Shaping a minibinder against an RNA-binding protein from Achromobacter

The surface that concerns us lies on an RNA-binding protein from Achromobacter, or possibly one domain of it. It is built from strands bearing both hydrophobic and polar side chains, bordered by a stretch of helix and by loops with charged residues. A helical minibinder of 92 residues was modeled across it.

The target sequence: MAALLINQVEDTTSDEEVRAFLVKYGFPAPDGVKRVPSEGDRPAVLVTFDGVTEPELQALLPRIHQMFWKNHTISALVMRAPIE

The starting binder: SRERLERVKRRLIELEREVKEMVRTGEVGEEFKEAVELIIEEARKILGDQGEPEYEYLRRLAENPTRRNAKIAFDYAQLFISAAKLKLAEMN

A model of the two together, with the target as the first chain:
Amino acid sequence: MAALLINQVEDTTSDEEVRAFLVKYGFPAPDGVKRVPSEGDRPAVLVTFDGVTEPELQALLPRIHQMFWKNHTISALVMRAPIE
Amino acid sequence: SRERLERVKRRLIELEREVKEMVRTGEVGEEFKEAVELIIEEARKILGDQGEPEYEYLRRLAENPTRRNAKIAFDYAQLFISAAKLKLAEMN
């Protein structure tokens, strides 16, 4: 299971807005959206994809790289999804 | 170990702060390349070889020390800090 870590996603941006954004730009539909534990100044989300490999997700990353979305320029990182 | 990862997170926060100042002032010089190399060093402790595409991209940014490239490096430092937090949470 692969995950996408996205910075600069405010807590007020809904999970559905995150899902819709990624699908709009050609990502598979996310299976989960989780907020990274915050210290108040680095809002980020971890988005998980069942059945998607890390290389597949990496190939899609440029579609959203440094895009301005919801008042922020976002960046993203592919990582292994937390298990257990 | 937890202590090692906490130290990595702390160092990345310091480096993020340094790069943020470069972005704010527009003074992006030799210290930017040095900061990026340290960010990669710490990120490797979190992501290992998985992060190699990001490390290579950061190295290219460091070859051209501009305000725009410093802003991008700052954003990656934030991502690496978030990755460290997620890994620390897994250790509970």

Every structure and every verdict on binding here came from computation, not from experiment. We will compare each candidate with the reference, meaning the best design up to that point. Mutations and numbered helices always belong to the binder.

We begin with Y57F/Y76W. Y57, in helix 3, rested against target H65, which Y76 in helix 4 only grazed. The modeled complex suggested looser binding, so the starting design remained the reference. W76 now lay against H65, while F57 had no lasting contact. The larger ring may have displaced its neighbor without making up for it.

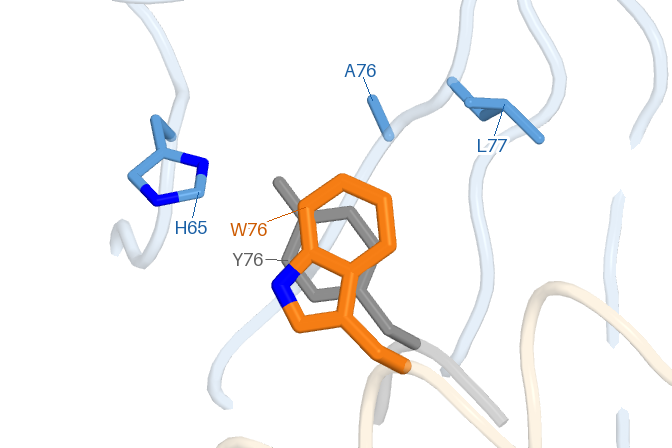
Y76W beside target H65, A76 and L77, with the old side chain in gray, the new one in orange and target residues in blue. Dashes in these pictures mark polar contacts in a single prediction; only those that persist from model to model count as bonds in the text.

L79Q/A83G/L86S altered helix 4. L79 sat among target L5, N7, S75, A76 and L77, A83 met target M79, and L86 touched target L5, V36 and L46. The interface was predicted to be far less stable, and the candidate was dropped. No reliable pose emerged, plausibly because so much hydrophobic surface had been removed.

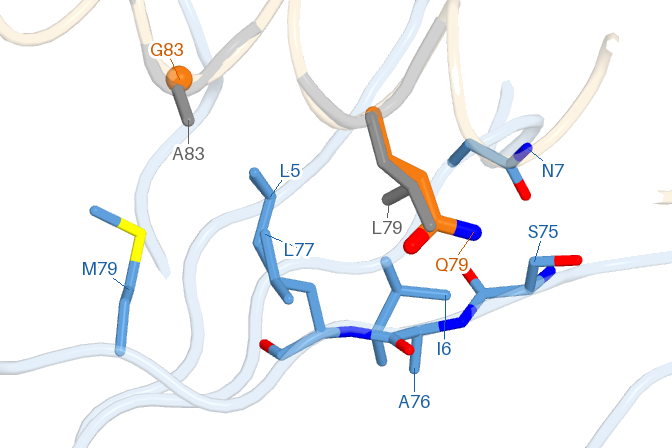
L79Q and A83G, superimposed on the reference pose, near target L5, N7, L77 and M79.

V8A shortened a helix 1 residue that had no regular contact with the target. This variant was predicted to bind better and became the reference. A8 made no lasting contact either, although binder D75 gained a hydrogen bond to target Q66. The contacts did not explain how the mutation acted.

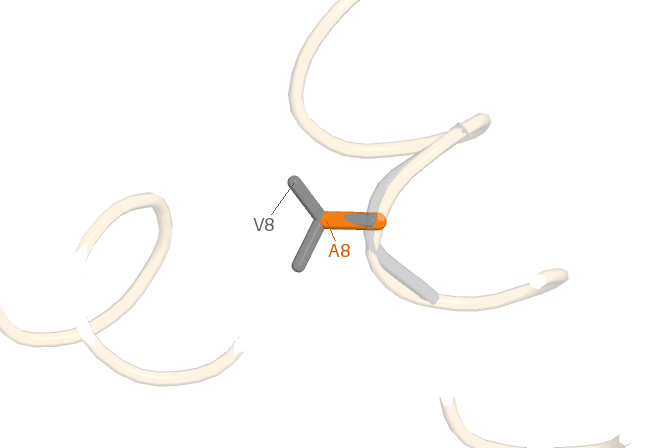
V8A, with no target residue near enough to draw.

I72T/Q78H/L79Y returned to helix 4, where I72 leaned on target Q66, Q78 hydrogen-bonded to target Q8, and L79 nestled against the strands. Modeling suggested much looser binding, and the reference stood. The binder could not be placed with confidence. Tyrosine may have been too large for the leucine's site, though the other mutations could have contributed.

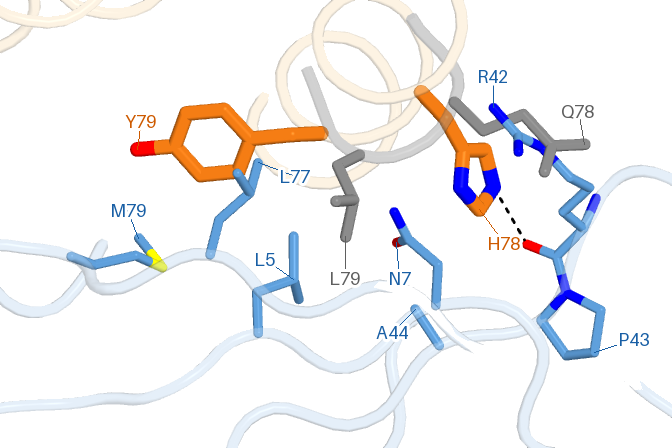
L79Y and Q78H with target L5, N7, R42 and L77.

I72R/F80I replaced the helix 4 residues lying against target Q66 and L77, respectively. The computed interface was far less stable, and neither mutation was kept. Both new side chains only brushed their partners. Binder L47 also left target L77, and binder E16 lost its salt bridge to target R42. New polar contacts elsewhere apparently could not compensate.

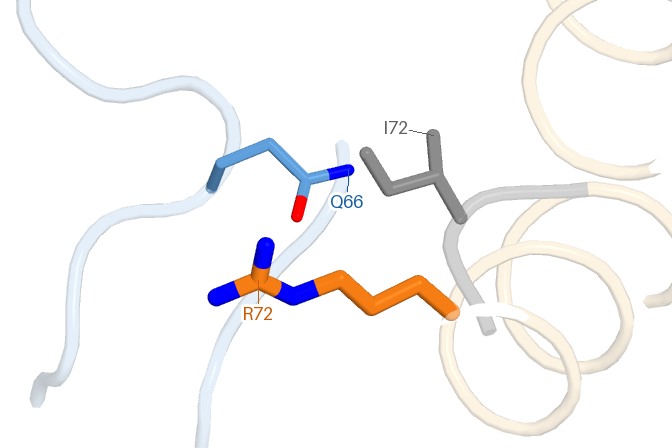
I72R beside target Q66.

E54I/I72T/L79M involved binder E54, which reached from helix 3 to target L77, along with I72 on target Q66 and L79 on the strands. The variant was expected to bind far less well and was set aside. I54 and T72 hardly reached their partners, binder M79 lacked the leucine's contacts with target L5 and I6, and binder Y57 let go of target H65. Thinner packing in several places was the likely cause.

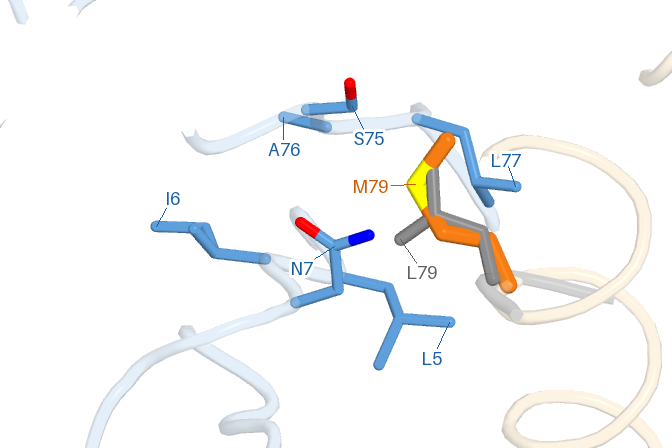
L79M among target L5, I6, N7, S75, A76 and L77.

In Q50S/E90A, the helix 3 glutamine had hydrogen-bonded to the target's E54, and the helix 4 glutamate had touched target P82. The model pointed to tighter binding, and both mutations were carried forward. S50 only grazed its partner, while A90 still met P82. Alanine may suit a nonpolar proline ring better than a charged side chain does, but no new contact explained the gain.

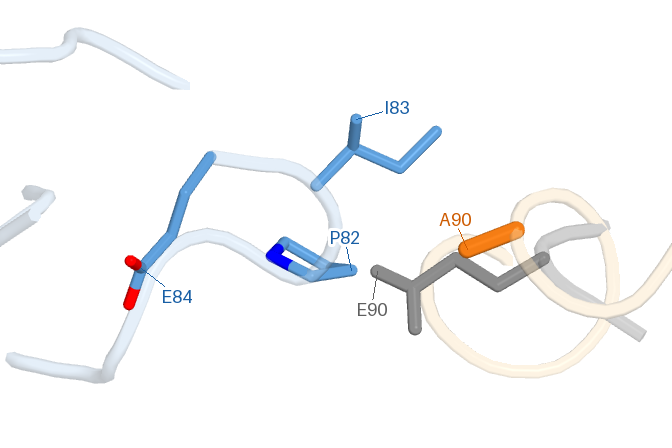
E90A near target P82, I83 and E84.

E34R/Y57E/A89L spanned helices 2, 3 and 4. E34 had no steady partner, Y57 packed against and hydrogen-bonded to target H65, and A89 just reached target P37. The interface was predicted to be more stable, making this the reference. L89 now rested on P37, while R34 and E57 made no lasting contact. Binder Y76 took over both interactions with H65, and binder E54 lost a hydrogen bond to target Q58. The added hydrophobic packing and the handover between tyrosines may both have helped.

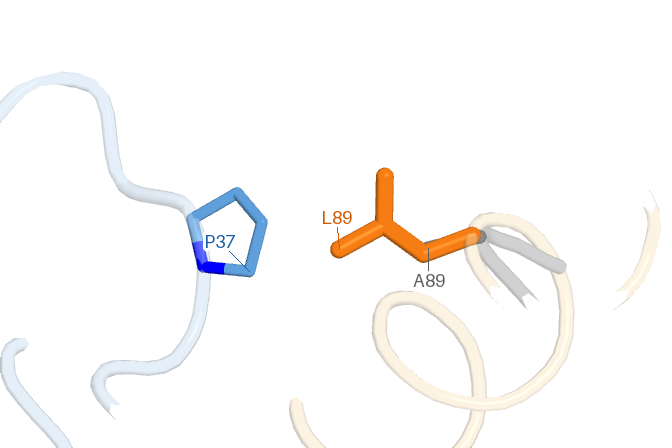
A89L beside target P37.

L79Q/L86D exchanged two helix 4 leucines, the first seated between target L5 and L77, the second against target V36 and L46. The binder was predicted to be far less able to bind, and the pair was discarded. There was no dependable pose to inspect, but burying an amide and a carboxylate against hydrophobic residues would probably be costly.

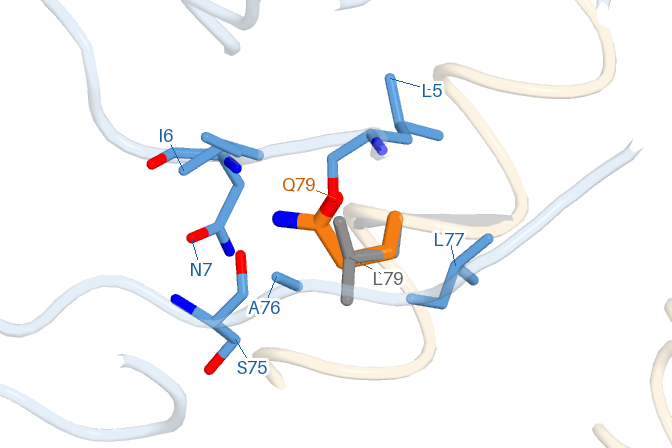
L79Q, overlaid on the reference pose, among target L5, N7, S75 and L77.

Q78H changed only the helix 4 glutamine that hydrogen-bonded to target N7 and Q8. The modeled complex indicated looser binding, so glutamine stayed. Histidine lay against target N7 and R42 and bonded to the R42 backbone, but the original hydrogen bonds were gone, as was binder I81's contact with R42. A rigid ring presumably could not reproduce the reach of the flexible amide.

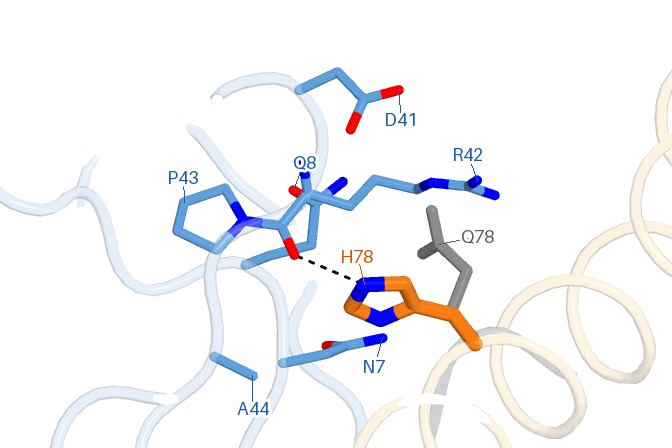
Q78H with target N7, Q8, D41 and R42.

Y76T/S82F/A83F ran along helix 4, where Y76 held target H65, S82 touched target L5 and V36, and A83 met target M79. The predicted interface was much less stable, and the reference was retained. No trustworthy pose was found. Two phenyl rings may have crowded a close-fitting face, and removing the tyrosine may have added to the cost.

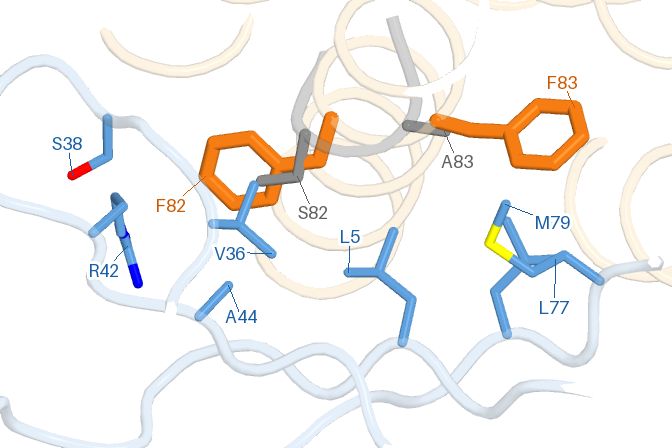
S82F and A83F near target L5, V36, L77 and M79.

I13T/E16Q/E54Y changed two helix 1 neighbors of target R42, with I13 skimming it and E16 forming a salt bridge, plus the helix 3 glutamate on target L77. This variant was expected to bind less well and was not kept. T13 and Q16 lost touch with the target. Y54 packed against target L61 and L77 and hydrogen-bonded to target Q58 and the V78 backbone. Those gains seemingly failed to offset the lost salt bridge and the lost hydrogen bonds to target H65 and Q8.

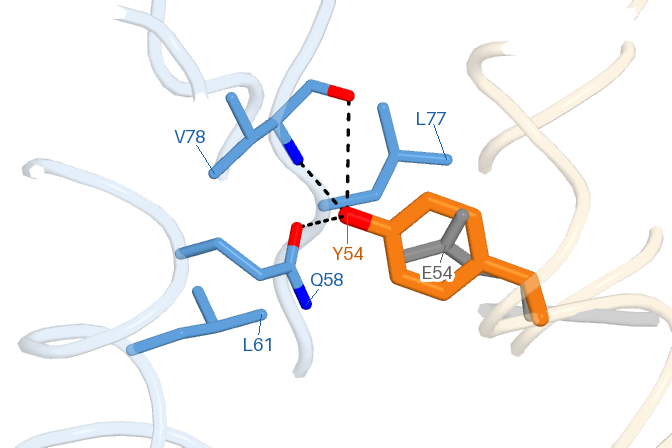
E54Y with target Q58, L61, L77 and V78.

L79R/I81K put two positive charges on helix 4, where L79 had been seated on the strands and I81 had leaned on target R42. The model indicated far looser binding, and the candidate was rejected. It yielded no convincing pose. Arginine would probably have buried a charge beside the target's leucines, and lysine may have repelled R42.

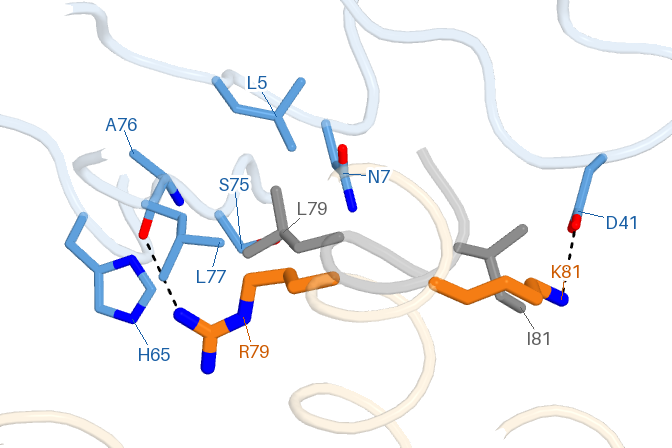
L79R and I81K near target L5, N7, D41 and L77.

P53T/S82Y replaced a helix 3 proline on target Q58 and the helix 4 serine on target L5 and V36. The modeled interface was less stable, leaving the reference unchanged. T53 preserved its contact, and Y82 added target A44 and a hydrogen bond to the R42 backbone. However, binder E16 lost its salt bridge and binder Q78 its bond to target Q8, so the bulky ring may have disturbed the nearby polar network.

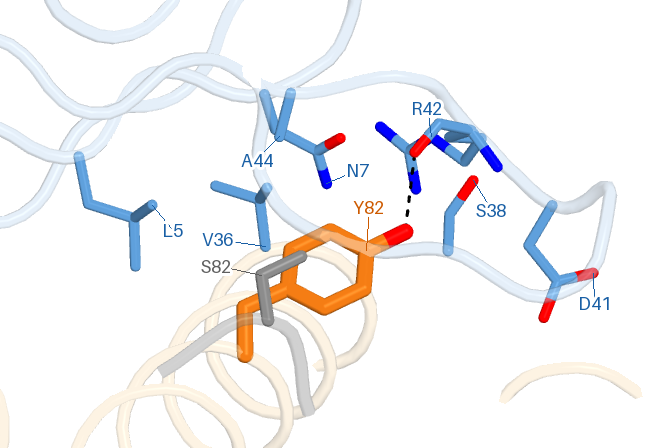
S82Y with target L5, V36, R42 and A44.

E16I changed just the helix 1 glutamate that formed a salt bridge with target R42. The variant was predicted to bind less well, so glutamate stayed. I16 had no lasting partner, and hydrogen bonds to target Q8 and Q66 disappeared. Binder D75 paired with R42 instead, as it had in the candidate containing E16Q. In neither case did that arrangement appear to make up for the original bridge.

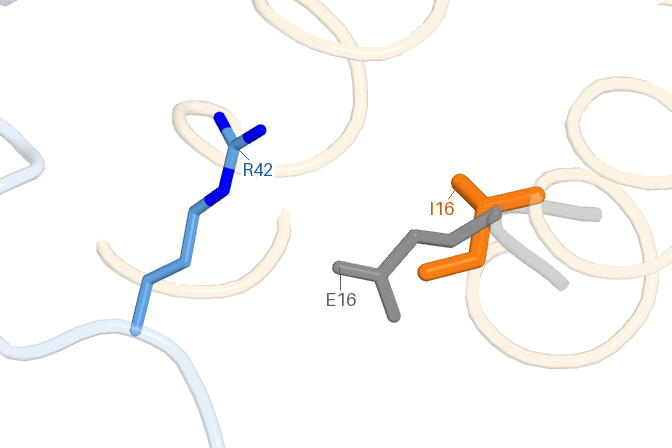
E16I beside target R42.

K87V replaced a helix 4 lysine that rested on target P82. The modeled complex suggested essentially unchanged binding, and the reference kept its lysine. V87 made only glancing contact with target M79 and P82, so the lysine's packing had probably contributed little.

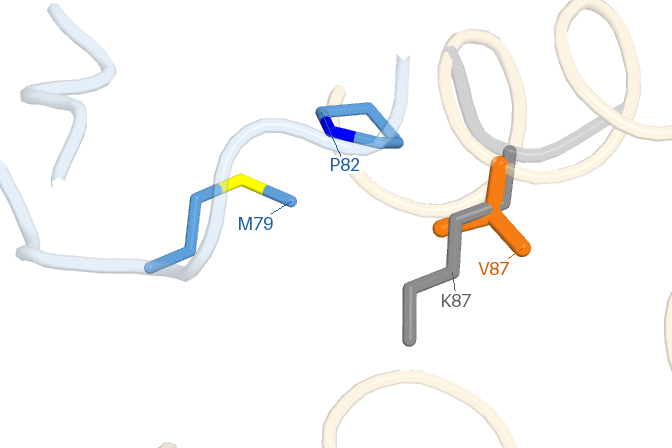
K87V near target M79 and P82.

I39M/S82N/K85I combined a helix 2 position that had no regular target contact with two in helix 4. S82 touched target L5 and V36, while K85 lay on V36, close to the positive charge of target R42. The interface was predicted to be more stable, and all three mutations were kept. N82 preserved the serine's packing and added hydrogen bonds to target N7 and the R42 backbone. I85 settled on target P37, S38 and E39, while binder M39 made no lasting contact. Binder K9 also gained a salt bridge to target E39. The new bonds and the relief of charge repulsion may both have helped, though neither was tested alone.

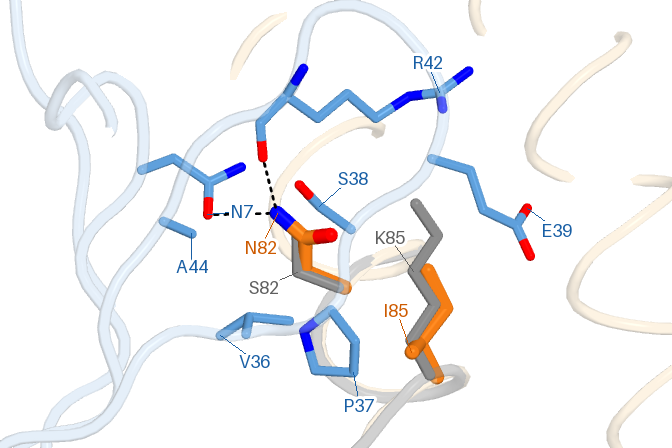
S82N and K85I with target N7, V36, P37, S38, E39 and R42.

That candidate was the best overall, with a confidently modeled interface and far better predicted binding than the starting design. It carried V8A/E34R/I39M/Q50S/Y57E/S82N/K85I/A89L/E90A.

The final binder: SRERLERAKRRLIELEREVKEMVRTGEVGEEFKRAVELMIEEARKILGDSGEPEYEELRRLAENPTRRNAKIAFDYAQLFINAAILKLLAMN

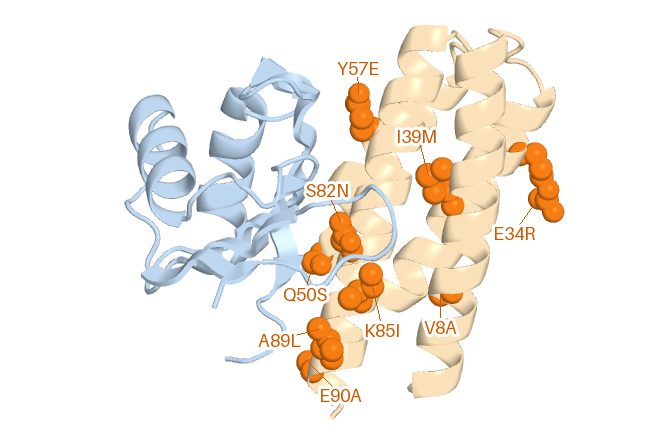
The whole final complex, with the target in pale blue, the binder in pale orange and the side chains that differ from the start as orange spheres.

So what did this target want from a binder? The predictions favored a close-fitting, largely hydrophobic face on helix 4. Leucine at 79 sat between target L5 and L77, supported by phenylalanine at 80, a small alanine at 83 and leucine at 86. Isoleucine at 72 and tyrosine at 76 held target Q66 and H65. Toward the other end, nonpolar side chains at 85, 89 and 90 covered the loops around target P37 and P82.

The predictions also favored specific polar partners around that face: amides at 78 and 82 for hydrogen bonds around target N7 and Q8, and glutamate at 16 for target R42. They disfavored losing E16 or Q78, the two preferences shown by single mutations at the interface. Combined mutations also argued against any tested replacement of L79, polar residues at 86, aromatic rings at 82 or 83, and positive charge next to target R42.